Engineer: The target is an RNA-binding protein from Chitinophagaceae: MGEYSLAEAIQQFLRKSRLKSPVQALQITDVWEQLMGKTIAKYTDSIKIYGDKLYITTAVAPLKQELLFQKDQILQRVNEALGEKTIREVIIT

The starting nanobody, numbered sequentially, is: QVQLVESGGGLVQVGGSLRLSCVVSGSLFLFVDVGWYRQAPGKRREMVADITVDGSTDYAGSVKGRFTISRDNAKKTSYLQMNNVKPEDTGVYYCRLGPLISYWGQGTQVTVSS

Folding the sequences together gives this model.
């Protein structure tokens, strides 16, 4: 049935991205807005977890520079919010 | 880096008015909320007012209706208009910028006298 195929697709996606559950995938966007505020979240083009890396994309140069400066704090606070040390590196593009 | 400079503090009589300014260096100001905090001697620093990038405001209950926070994005400046001041408003006032690493100014002293 289609429901069983959807469940398999979700599990494959979680394994490839090293996410433990669909809740963790949805939470990264909420965690980001909670940590950085609505405006920075608005100007964040994407935020994604692949493996043990957190990818954050913004086209706004002053914001990119500030995020680069704050990489260690972002790493620490995101892992704290997720409840585990899943992320080992933050990549800002 | 981002630097914040508060000014406008001083001596003010009970019931009087004072306007504080916080000038921020750098464009980060345009993307983050600004907060005003105060610290009385022997007490912890407390939130007084906050203003979002889009202009929404929030106030501590003890100052609501008396203080008004604003921001001028062209000047990268936040203002705290203090009206009908009370003795409990005495303290060092700080502006705060930033989401994770907080940037703070050096503070400006406000002293309310009778």
């Amino acid at each position: 049935m289609g429901e069983y195929s959807l469940a398999e697709a979700i599990q494959q996606f979680l394994r490839k991205s090293r996410l433990k559950s669909p809740v963790q995938a949805l939470q990264i966007t909420d965690v980001w807005e909670q940590l950085m505020g609505k405006t920075i979240a608005k100007y964040t083009d994407s935020i994604k977890i692949y493996g043990d890396k957190l990818y954050i994309t913004t086209a706004v140069a002053p914001l990119k520079q500030e995020l680069l400066f704050q990489k260690d704090q972002i790493l620490q606070r995101v892992n704290e919010a997720l409840g585990e040390k899943t992320i080992r590196e933050v990549i800002i593009t | 880096q981002v630097q914040l400079v508060e000014s406008g503090g001083g001596l003010v009589q009970v019931g009087g008015s004072l306007r504080l300014s916080c000038v921020v260096s750098g464009s980060l100001f345009l993307f983050v909320d600004v907060g005003w905090y105060r610290q009385a001697p022997g007490k912890r620093r407390e939130m007084v007012a906050d203003i979002t990038v889009d202009g929404s405001t929030d106030y501590a209950g003890s100052v609501k209706g008396r203080f008004t926070i604003s921001r001028d994005n062209a000047k990268k400046t936040s203002y705290l208009q203090m009206n009908n001041v009370k003795p409990e408003d005495t303290g060092v006032y700080y502006c705060r910028l930033g989401p994770l690493i907080s940037y703070w100014g050096q503070g400006t002293q406000v002293t309310v006298s009778s």

Analyst: All structures and outcomes here are model predictions, and experiments might show something different.

Engineer: The first step pairs I101T and Y103R in the binder's CDR3. I101 packs on target F69, Q70 and Q73, while Y103 packs on and hydrogen-bonds to target E66. Does binding go down?

Analyst: Yes, predicted binding drops. R103 makes a salt bridge with E66, but T101 has no steady contact. Lost packing may outweigh the charge pair, though neither edit is isolated.

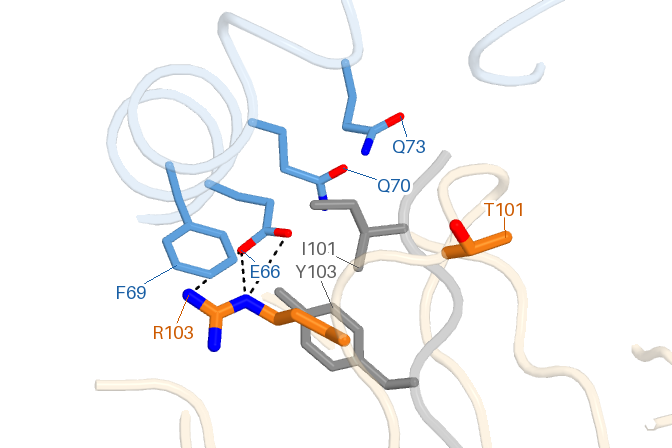
Y103R and I101T near target E66, F69, Q70 and Q73, with old side chains gray, new ones orange and target residues blue. Each close-up shows one of several predicted models, with close polar atoms joined by dashes; the text follows the consensus of the predictions, so the two can differ.

Engineer: In CDR1, F31 rests on target Y43 and V60. Does F31L compromise binding?

Analyst: Yes, in the model it does. Leucine touches target P62 and L63 instead, probably lacking the ring's breadth to cover the original patch.

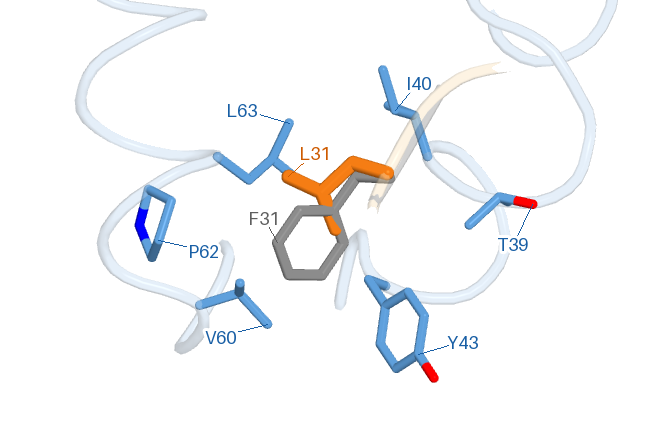
F31L beside target Y43, V60, P62 and L63.

Engineer: Binder V32 packs on target I40. Does V32G reduce affinity?

Analyst: Yes, computed affinity falls. Glycine gives up that hydrophobic contact and may also loosen CDR1.

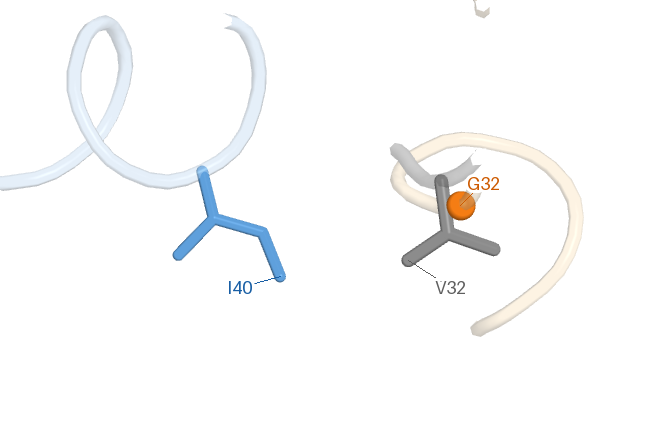
V32G beside target I40.

Engineer: Binder L28 touches target E66, and L100 lies against target L35, M36, Q73, I74 and R77. Is L28R with L100F an improvement or a liability?

Analyst: A predicted liability. The pose shifts, R28 forms a salt bridge with E66, and F100 adds backbone hydrogen bonds with L35 and R77. Some packing disappears elsewhere, but the contacts don't clearly explain the decline.

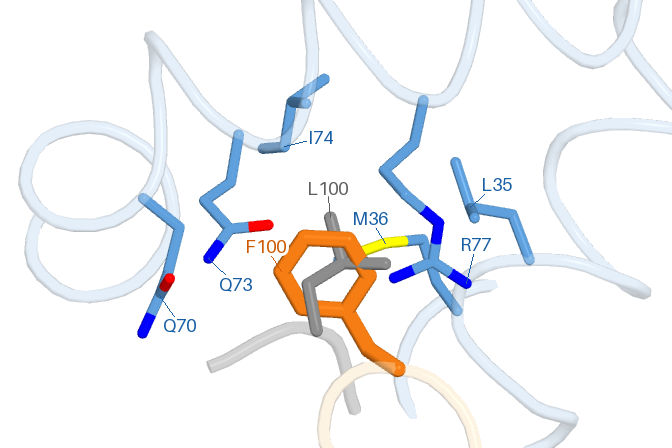
L100F among target L35, M36, Q73, I74 and R77.

Engineer: Back at the valine against target I40, is the binder worse after V32L?

Analyst: Yes, it is predicted to bind far worse, and no reliable pose emerges. With glycine also losing, the site seems to suit valine's compact, branched shape.

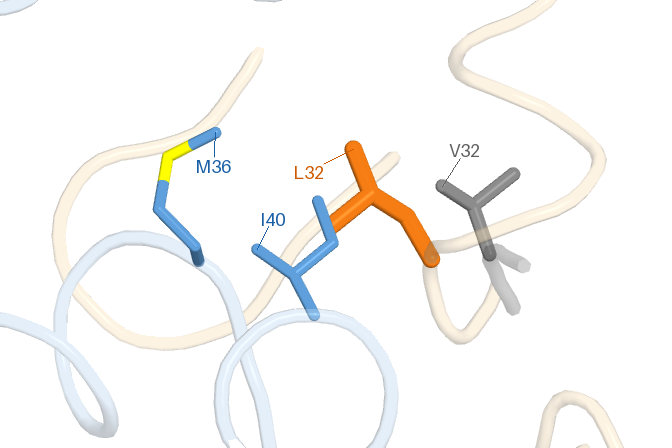
V32L near target M36 and I40.

Engineer: Now L28N, at the contact with target E66, comes with V53P in CDR2, where valine packs on target T39. Which binds more tightly, variant or incumbent?

Analyst: The incumbent, by a wide predicted margin. The variant cannot be placed confidently. Proline might distort CDR2, but either edit could be responsible.

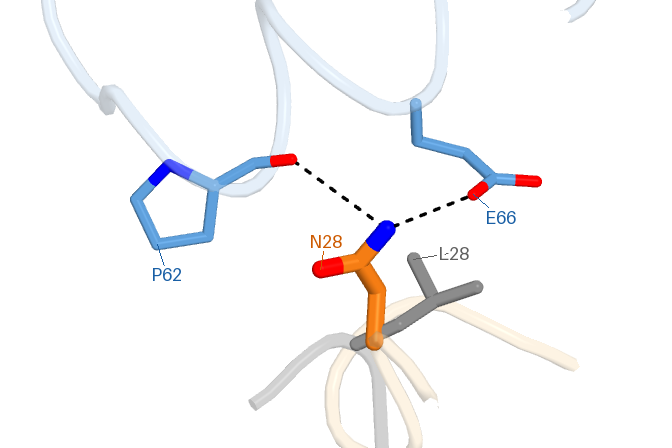
L28N near target P62 and E66.

Engineer: Next come G26R and L100M. G26 in CDR1 has no steady contact, while L100 packs on target L35, M36, Q73, I74 and R77. Does binding fall?

Analyst: No, predicted binding rises, and this becomes the incumbent. R26 packs on target E66 and F69 and forms a salt bridge with E66. The pose shifts: M100 lies on target Q34 and L35 with a backbone hydrogen bond to R77, and binder I101 bonds to the L35 backbone. The new CDR1 anchor and resettled CDR3 may both help.

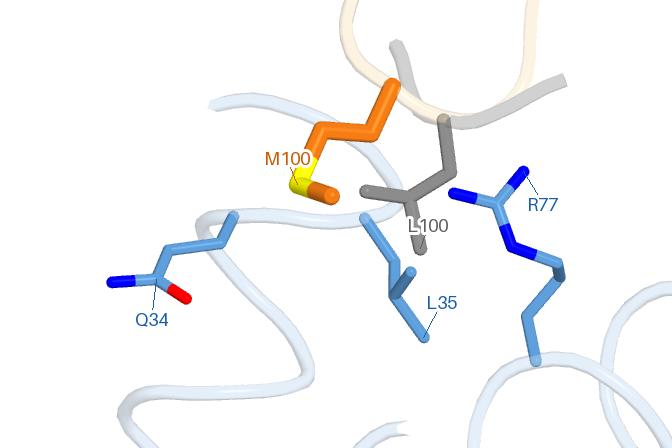
L100M near target Q34, L35 and R77, with the old binder laid onto the new pose.

Engineer: Binder S27 only grazes target E66, and F31 now covers target I40, V60, P62 and L63. Does S27D with F31L compromise binding?

Analyst: Yes, severely in the prediction, which finds no convincing pose. F31L already hurts alone in the starting design, and aspartate could be repelled by E66.

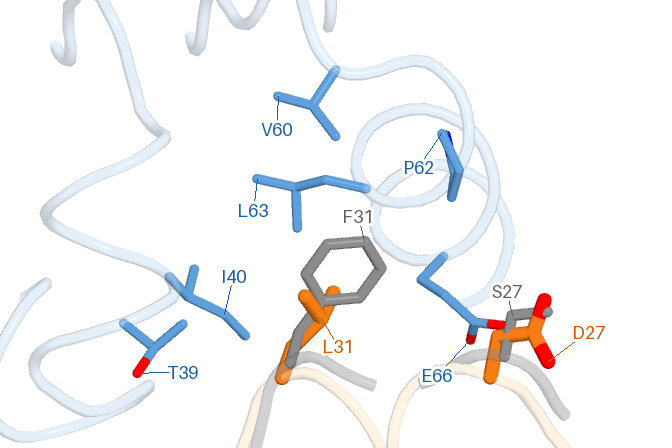
F31L and S27D near target I40, V60, P62, L63 and E66.

Engineer: Does R26G, reverting the arginine that pairs with target E66 and packs on F69, reduce affinity?

Analyst: Yes, modelled affinity drops sharply. Glycine only brushes E66. This isolates the arginine as important alongside M100, probably for both its charge and its long packing surface.

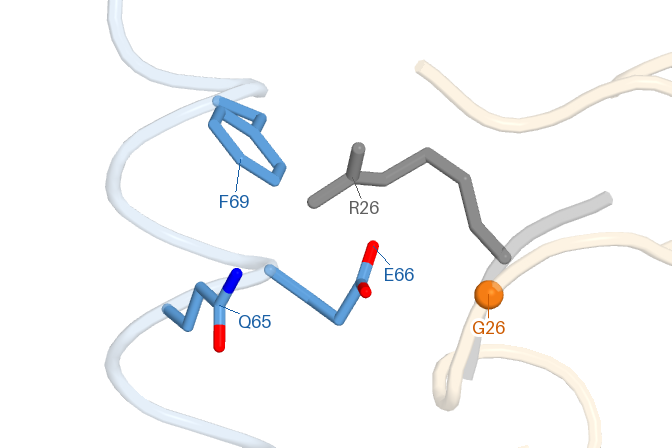
R26G near target Q65, E66 and F69.

Engineer: Besides its backbone bond, binder I101 now packs on target L35, M36, Q73, I74 and R77. Does I101Q help or hurt?

Analyst: It hurts predicted binding. Glutamine keeps no steady contact, perhaps because its polar amide suits this partly hydrophobic patch poorly.

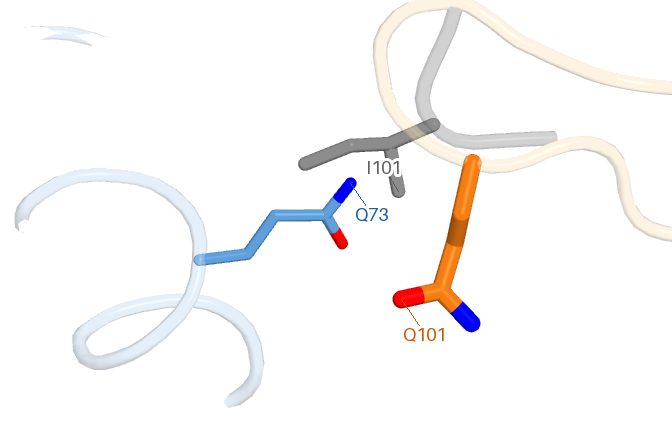
I101Q near target Q73, with the old binder laid onto the new pose.

Engineer: Binder S27 skims target E66, and V53 sits on target T39. Is the binder worse with S27G and V53L?

Analyst: Yes, far worse by prediction, with no trustworthy pose. Glycine could loosen CDR1 or leucine could crowd T39, and this step cannot separate them.

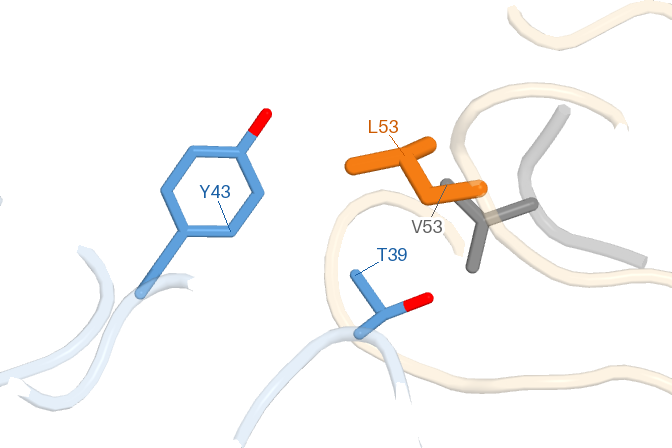
V53L near target T39 and Y43.

Engineer: Compare I101M with the incumbent, whose isoleucine lies on target L35, M36, Q73, I74 and R77. Which binds more tightly?

Analyst: The I101M variant, in the model, so it is carried forward. Methionine keeps those contacts and the L35 backbone bond, and adds target Q70. Its flexible, nonpolar chain probably fits between the helices better.

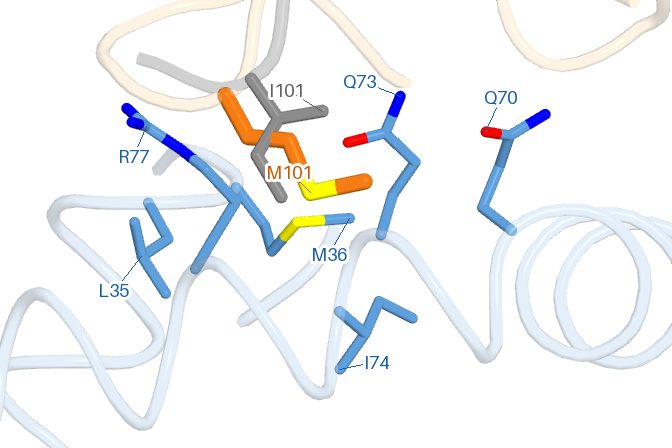
I101M among target L35, M36, Q70, Q73, I74 and R77.

Engineer: Binder Y103 now packs on and hydrogen-bonds to target Q70. Does binding go down with Y103N?

Analyst: Yes, it is expected to. Asparagine makes no steady contact, and binder M101 loses its backbone bond to target L35. The ring may help seat the whole loop.

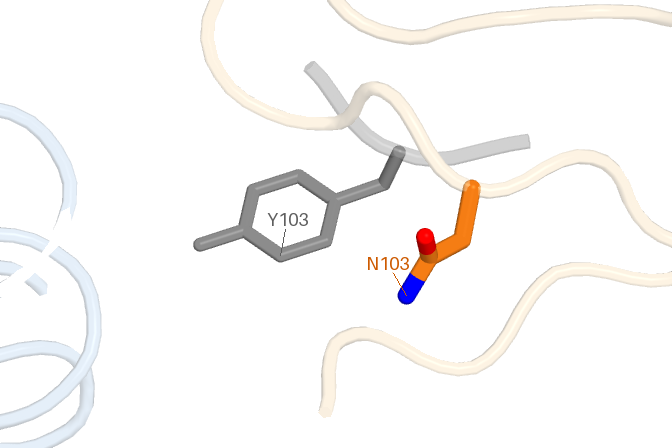
Y103N, with the old binder laid onto the new pose and no target residue close enough to draw.

Engineer: Binder M100 packs on target Q34 and L35, with backbone hydrogen bonds to Q34 and R77, while Y103 holds target Q70. Does M100L with Y103S compromise binding?

Analyst: Yes, the predicted loss is large. L100 keeps the R77 bond but trades Q34 and L35 for target M36, and S103 loses touch. CDR3 seems to slip, though neither edit can be blamed alone.

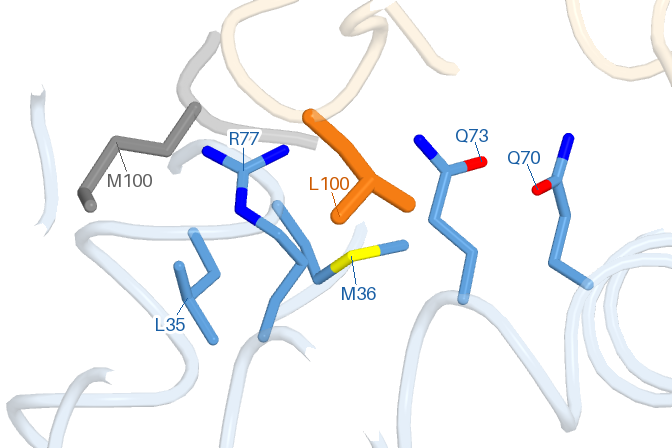
M100L near target L35, M36 and R77, with the old binder laid onto the new pose.

Engineer: Binder M101 spans target L35, M36, Q70, Q73, I74 and R77. Does M101N reduce affinity?

Analyst: Yes, computed affinity falls steeply. Asparagine retains only Q73, and binder M100 moves off target Q34 and L35 onto M36 and Q70. As with glutamine, an amide seems ill suited here.

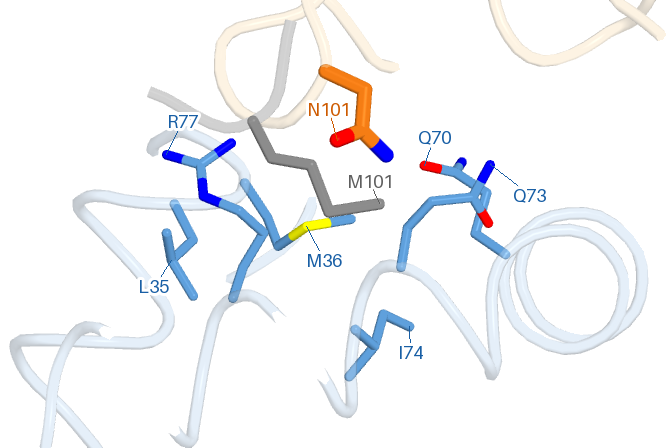
M101N near target L35, M36, Q70, Q73, I74 and R77.

Engineer: Is F31M, replacing the ring on target I40, V60, P62 and L63, an improvement or a liability?

Analyst: A major predicted liability, leaving the pose unresolved. Together with leucine, this suggests the patch needs a flat aromatic shape as well as hydrophobicity.

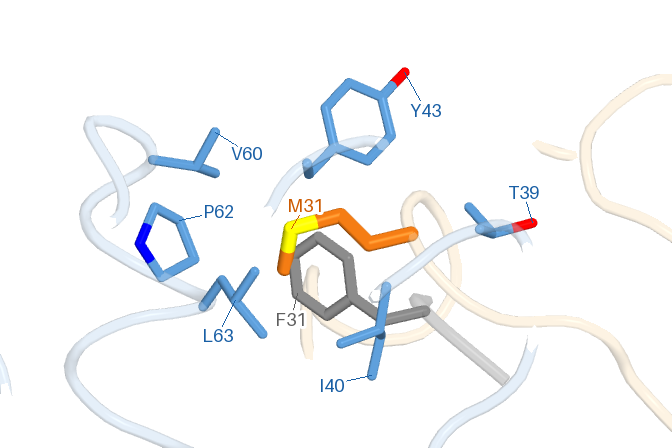
F31M near target I40, V60, P62 and L63.

Engineer: M101G removes the side chain lying on target L35, M36, Q70, Q73, I74 and R77. Is the binder worse?

Analyst: No, it is predicted to bind about the same, and the incumbent stays. Glycine has no steady contact, but binder M100 takes over the L35 backbone bond and packing on M36 and Q70. Glycine's flexibility may let its neighbour compensate more fully than asparagine allows.

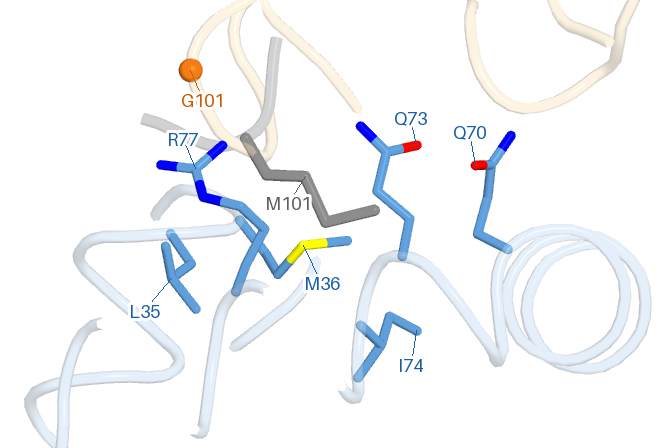
M101G near target L35, M36, Q70, Q73, I74 and R77.

Engineer: Which binds more tightly, Y103W or the incumbent, whose tyrosine packs on and hydrogen-bonds to target Q70?

Analyst: The Y103W variant is predicted to, and it is kept. Tryptophan still packs on Q70 but hydrogen-bonds to target Q73. Its larger ring probably preserves packing while reaching a different polar partner.

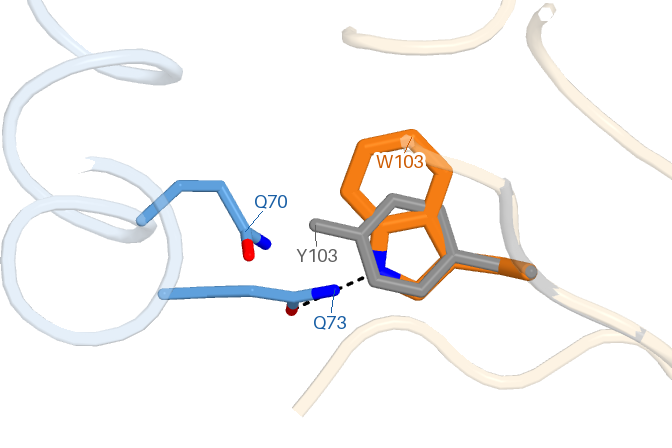
Y103W beside target Q70 and Q73.

Engineer: Which design is best overall?

Analyst: The one with G26R, L100M, I101M and Y103W, which has a confidently modelled interface and far better predicted binding than the start: QVQLVESGGGLVQVGGSLRLSCVVSRSLFLFVDVGWYRQAPGKRREMVADITVDGSTDYAGSVKGRFTISRDNAKKTSYLQMNNVKPEDTGVYYCRLGPMMSWWGQGTQVTVSS

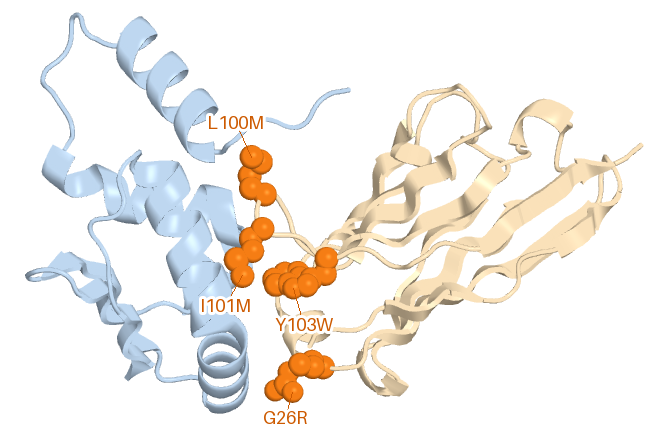
The final complex, with the target pale blue, the binder pale orange and side chains that differ from the start as orange spheres.

Engineer: What does this target want from a binder?

Analyst: In CDR1, the predictions favor arginine at 26 against target E66 and F69, and phenylalanine at 31 over target I40, V60, P62 and L63. In CDR3, they favor methionines at 100 and 101, lying between target Q34 to M36 and the helix bearing Q70 to R77 and making backbone hydrogen bonds. Glycine is tolerated at 101, apparently because M100 can fill in. Position 103 does best with a large aromatic that can hydrogen-bond, reaching target Q70 and Q73.

They argue against leucine or methionine at 31, amides at 101, small polar residues at 103, and replacing V32 with glycine or leucine. Binder S27, L28 and V53 are safest left alone, though they change only in paired edits. A salt bridge to target E66 is no guarantee: the designs making one from 28 or 103, each with another edit, are predicted to bind worse.